# Substitutions in a minibinder against a DUF3846 domain-containing protein

The target is a DUF3846 domain-containing protein: MAEIIKTNGTRQSVQPANGTDFTLKEMQAIVGGDIELVFLNETEIMVVNEEGKINDLAYNSAATRIFKENHPSVSDYIVGDVLVCDNKQIK

The starting binder is: SRERRQQLYVELQKALGWFRQAEDDPEAAVAAVPGLTPAEAELFRRALEAKVEEIRAAGRPLSPDELYLFRRAVGRRFREELRRLQ

All structures and binding effects here are computed rather than measured, so they may be mistaken.

## Helix 1 and the scaffold behind it

Imagine a variant that differs from the starting design, our first parent, by E3V, V10E and K14Y. Binder Glu3 grazes target Leu24, Val10 rests on target Ile35, and Lys14 lies against target Leu37 and Ile90, hydrogen-bonding to the latter's backbone. How would affinity compare?

Result: Much lower predicted affinity. All three new residues make only glancing contact. Placing a charge among hydrophobic side chains at binder position 10 is a plausible cause, though the substitutions are not separated.

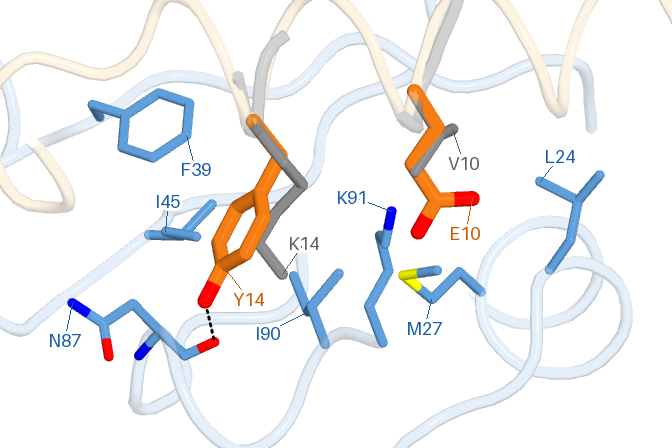
K14Y and V10E, with old side chains gray, new ones orange, and target residues including Leu24, Phe39 and Ile90 blue. Throughout, dashed lines are the polar contacts of just the one model drawn; a bond that most other predictions lack is treated as absent in the text.

Binder Gly17 only brushes target Phe39. What is the binding outcome of G17N?

Result: A large predicted improvement, and this variant becomes the parent. Asn17 packs against Phe39, probably covering aromatic surface that glycine, having no side chain, leaves exposed.

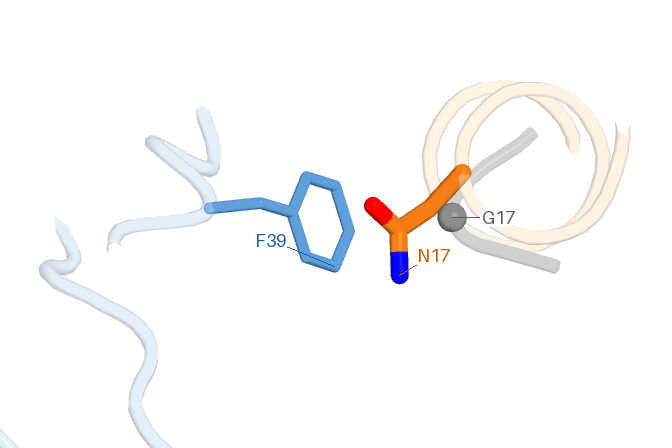
G17N beside target Phe39.

Binder Leu43 and Arg46, in helix 3, have no lasting target contact. Would you keep or drop a variant with L43V and R46A?

Result: Drop it; predicted binding suffers. Neither replacement engages the target, so the contacts leave the loss unexplained.

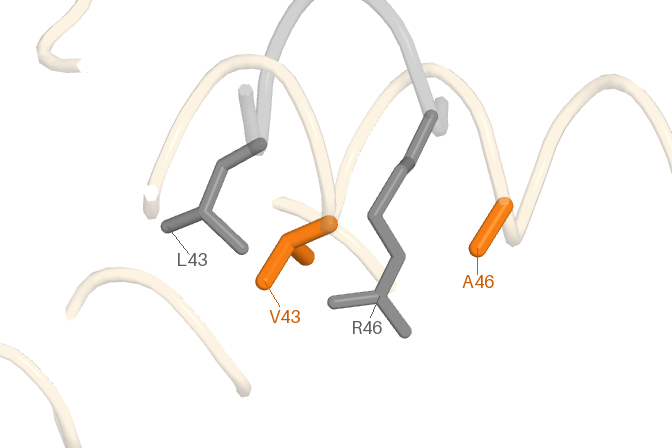
L43V and R46A, with no target residue near enough to draw.

Binder Gln13 hydrogen-bonds to the backbone of target Leu37 and packs against Leu37 and Phe39. With Q13H alone, how would affinity compare?

Result: Far lower computed affinity than the parent's. His13 touches target Leu37, Phe39 and Ile45 but loses the backbone bond, while binder Tyr9 and Val10 leave target Glu36 and Ile35. The ring's added packing apparently cannot repay these losses.

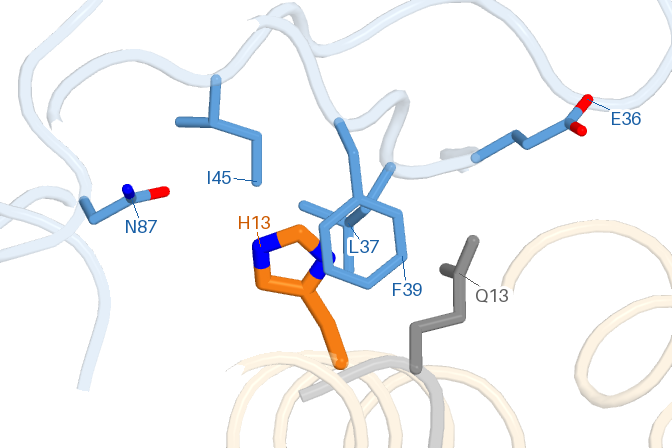
Q13H among target Leu37, Phe39 and Ile45.

What happens to binding if that same glutamine, bonded to target Leu37, undergoes Q13V?

Result: A predicted reduction. Val13 still meets target Leu37 and Phe39, but its side chain cannot hydrogen-bond and seems to offer too little in exchange.

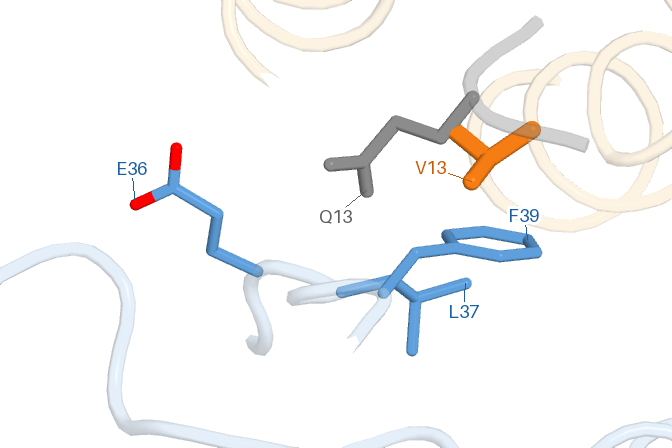
Q13V near target Glu36, Leu37 and Phe39.

## Helix 4 alongside helix 1

Binder Asp65, in helix 4, hydrogen-bonds to His71 and Ser73 in a target loop and touches neighboring Val74. Would you keep D65R or drop it?

Result: Drop it; modelled binding weakens. Arg65 lies against Ser73 and keeps a bond to its backbone, but the other bonds disappear, and binder Tyr68 and Leu69 lose some packing. A short carboxylate probably suits this loop better than a long cation.

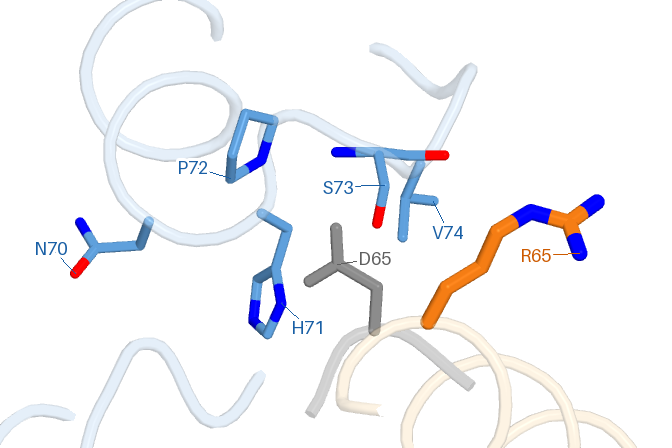
D65R beside the target loop from Asn70 to Val74.

Picture Y9N, E11D and D65H together. Binder Tyr9 packs against and hydrogen-bonds to target Glu36, Glu11 skims target Lys91, and Asp65 holds the target loop. How would affinity compare?

Result: Lower predicted affinity than the parent's. Asn9 loses Glu36, Asp11 has no stable partner, and His65 retains target Val74 and the Ser73 backbone but loses His71. Missing hydrogen bonds at either binder position 9 or 65 could be responsible.

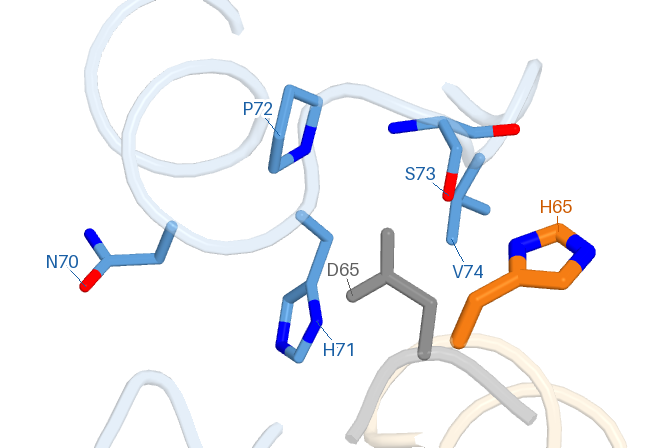
D65H near target His71, Ser73 and Val74.

What is the binding outcome of Q13R with F19Y? Binder Gln13 contacts target Leu37 and Phe39, while Phe19, in a binder loop, has no regular target partner.

Result: No meaningful predicted shift, so the parent stays. Arg13 packs against Phe39 without the Leu37 bond, and Tyr19 remains unengaged. Binder Tyr9 takes up that backbone, but it also does so with Q13V, so the contacts do not explain why this pair is tolerated.

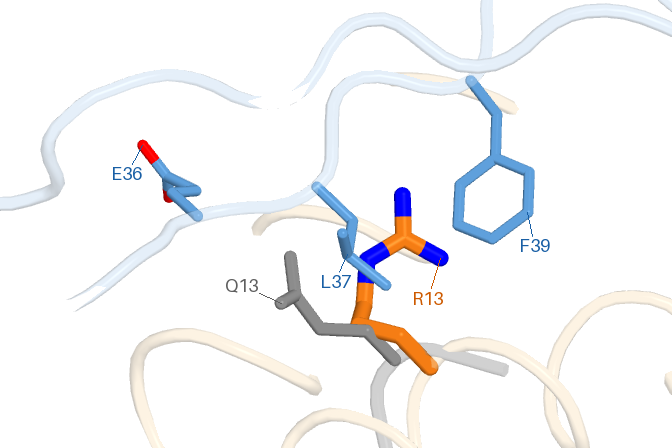
Q13R with target Glu36, Leu37 and Phe39.

In the parent, binder Lys14 rests on target Ile90 and Lys91 and bonds to the Lys91 backbone; Phe70, in binder helix 4, makes no sustained contact. Would you keep or drop K14R with F70L?

Result: Keep it; predicted binding improves, and both substitutions join G17N in the parent. Arg14 retains only the Lys91 packing, and Leu70 stays off the target. The contacts do not account for the gain, and neither substitution can be credited alone.

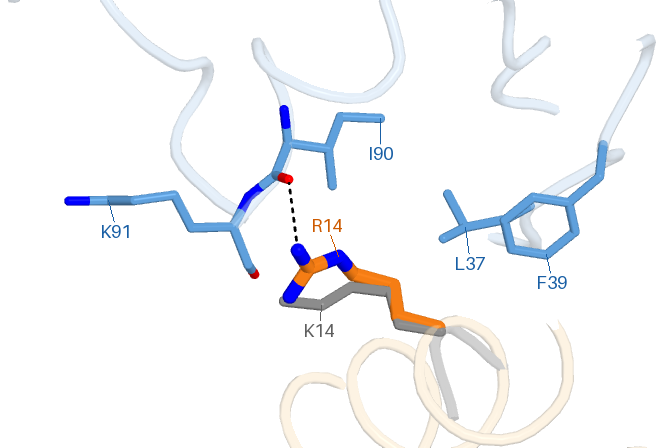
K14R near target Ile90 and Lys91.

## Polar contacts and the helix 2 scaffold

Suppose the parent acquires Q6F and R20P. Binder Gln6 touches target Leu24 and Asp34 and hydrogen-bonds to target Glu50 and the Ile35 backbone. Arg20, in a binder loop, forms a salt bridge with target Glu42. How would affinity compare?

Result: Much lower expected affinity. Phe6 settles against target Leu24, Met27, Ile35 and Ile90, while Pro20 has no steady partner. The hydrophobic contact probably fails to replace the lost polar interactions, and proline may also constrain the loop.

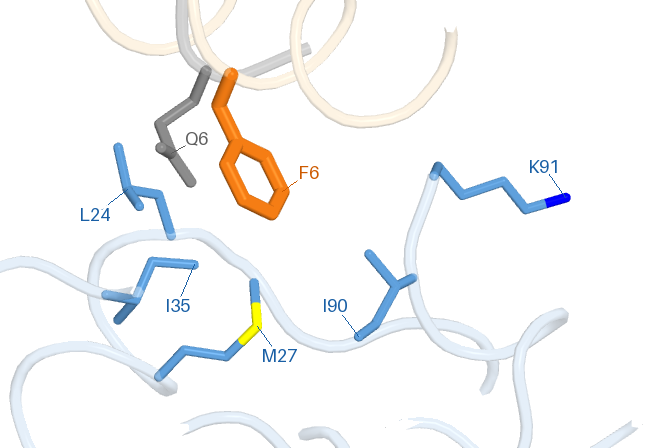
Q6F, with the old binder laid onto the new pose, near target Leu24, Met27, Ile35 and Ile90.

Binder Arg2 and Arg72 form salt bridges with target Asp34 and Asp76, respectively. Is R2K with R72Y a variant to keep or drop?

Result: Drop it; predicted binding suffers greatly. Both bridges vanish: Lys2 makes no lasting contact despite its charge, and Tyr72 merely grazes target Glu36. Arginine's reach and charge likely suit these acidic sites, though either substitution could dominate.

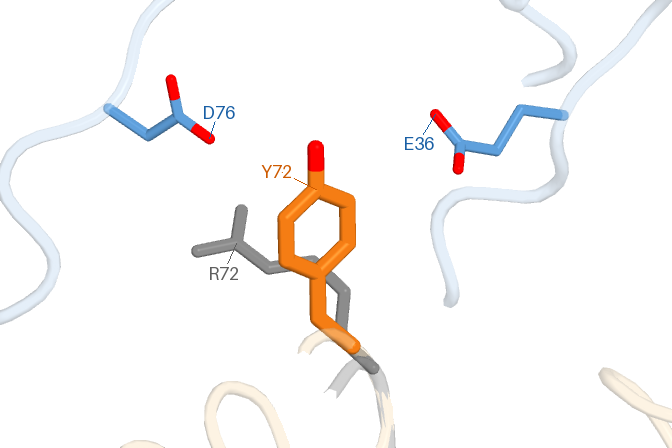
R72Y with target Glu36 and Asp76.

Binder Gln13 still bonds to target Leu37 and touches target Phe39. What does Q13A do to binding?

Result: A computed reduction. Ala13 scarcely reaches either residue, suggesting that a methyl group is too small to serve here.

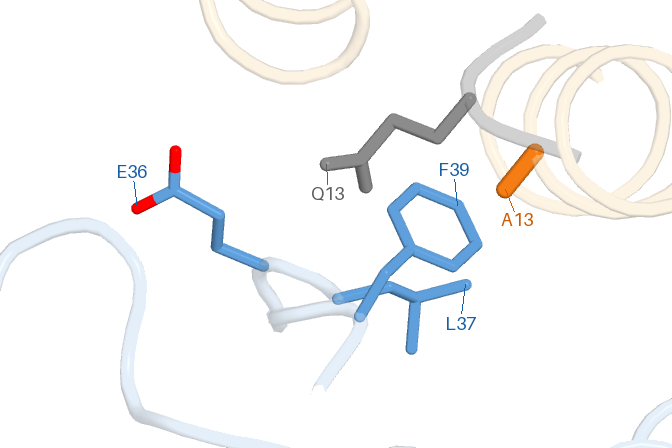
Q13A near target Glu36, Leu37 and Phe39.

Consider A28S alone, in helix 2, where binder Ala28 has no persistent target contact. How would affinity compare?

Result: Predicted affinity is roughly unchanged, and the parent stays. Ser28 is also off the interface, which probably explains the tolerance, although binder Arg14 gains a bond to the backbone of target Asn87.

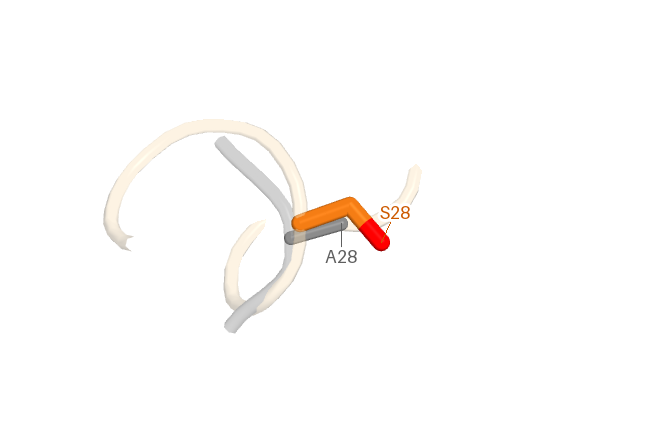
A28S, with no target residue close enough to show.

## Around target Phe39 and Glu50

What is the binding outcome of W18Y, L43V and R83Q? Binder Trp18 and Leu43 have no stable target contact, while Arg83, in helix 4, forms a salt bridge with target Glu50.

Result: A predicted improvement, and all three enter the parent. Tyr18 packs against target Phe39, Val43 and Gln83 lack target partners, and binder Tyr9 now touches Glu50. The new aromatic contact may outweigh the lost bridge, but no variant isolates it.

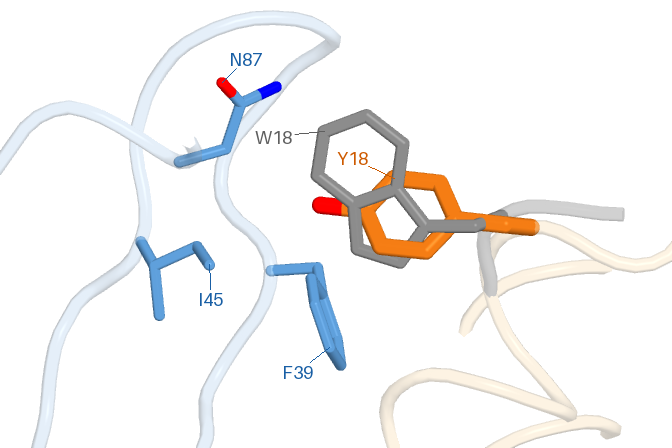
W18Y near target Phe39, Ile45 and Asn87.

Binder Asn17 and Tyr18 both lie against target Phe39, and binder Arg79 pairs with target Glu36 and Glu50. Would you keep or drop N17L, Y18M and R79K together?

Result: Drop them; binding is predicted to weaken. Leu17 maintains the Phe39 contact, but Met18 loses it, and Lys79 bridges only to Glu50. The missing ring or lysine's smaller charged group could each contribute.

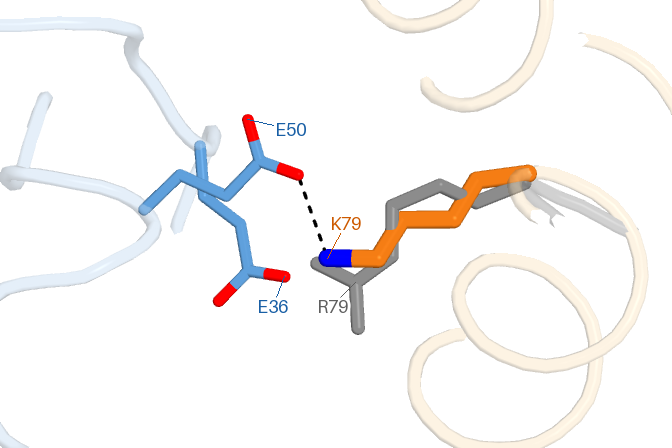
R79K beside target Glu36 and Glu50.

Imagine Y9N, Q13F and R79Y. Binder Tyr9 and Arg79 both engage target Glu36 and Glu50, and binder Gln13 bonds to target Leu37. How would affinity compare?

Result: Far lower predicted affinity than the parent's. Asn9 bonds instead to the target Ile35 backbone, Phe13 packs only against target Phe39, and Tyr79 hardly reaches Glu50. Giving up salt bridges and hydrogen bonds together is the likely cost.

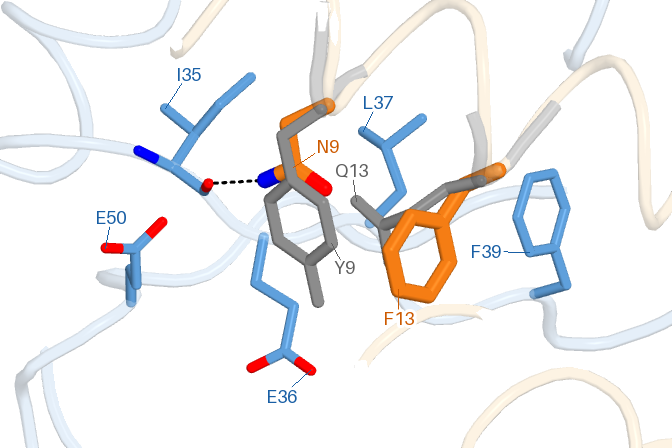
Y9N and Q13F among target Ile35, Glu36, Leu37, Phe39 and Glu50.

## The whole interface

The best design carries K14R, G17N, W18Y, L43V, F70L and R83Q. It is predicted to bind far better than the start, with a confidently modelled interface.

Its sequence is: SRERRQQLYVELQRALNYFRQAEDDPEAAVAAVPGLTPAEAEVFRRALEAKVEEIRAAGRPLSPDELYLLRRAVGRRFREELQRLQ

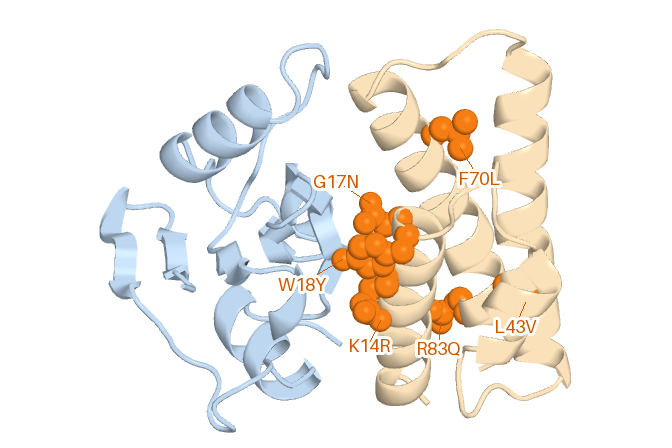
The final complex, with the target pale blue, the binder pale orange and side chains that differ from the start as orange spheres.

The predictions favor a helix 1 that combines hydrogen bonding with packing along the target strand from Ile35 to Phe39. Binder Gln6 and Gln13 bond to its backbone, Tyr9 meets target Glu36, and a small hydrophobic Val10 rests on target Ile35. Covering target Phe39 is favored too, most clearly by binder Asn17 and possibly by Tyr18.

On helix 4, they favor a short, acidic Asp65 for the target's His71–Ser73 loop, with binder Tyr68 and Leu69 on the hydrophobic surface around target Val74. Binder arginines at 72, 76 and 79, with those at 2 and 5 in helix 1, complement the target's acidic Asp76, Glu36, Glu50 and Asp34.

The predictions disfavor histidine, valine or alanine at binder position 13, and arginine at 65. Less certainly, because the substitutions come in groups, they argue against a charge at position 10 and against giving up the polar contacts of binder Arg2, Gln6, Tyr9, Arg72 or Arg79.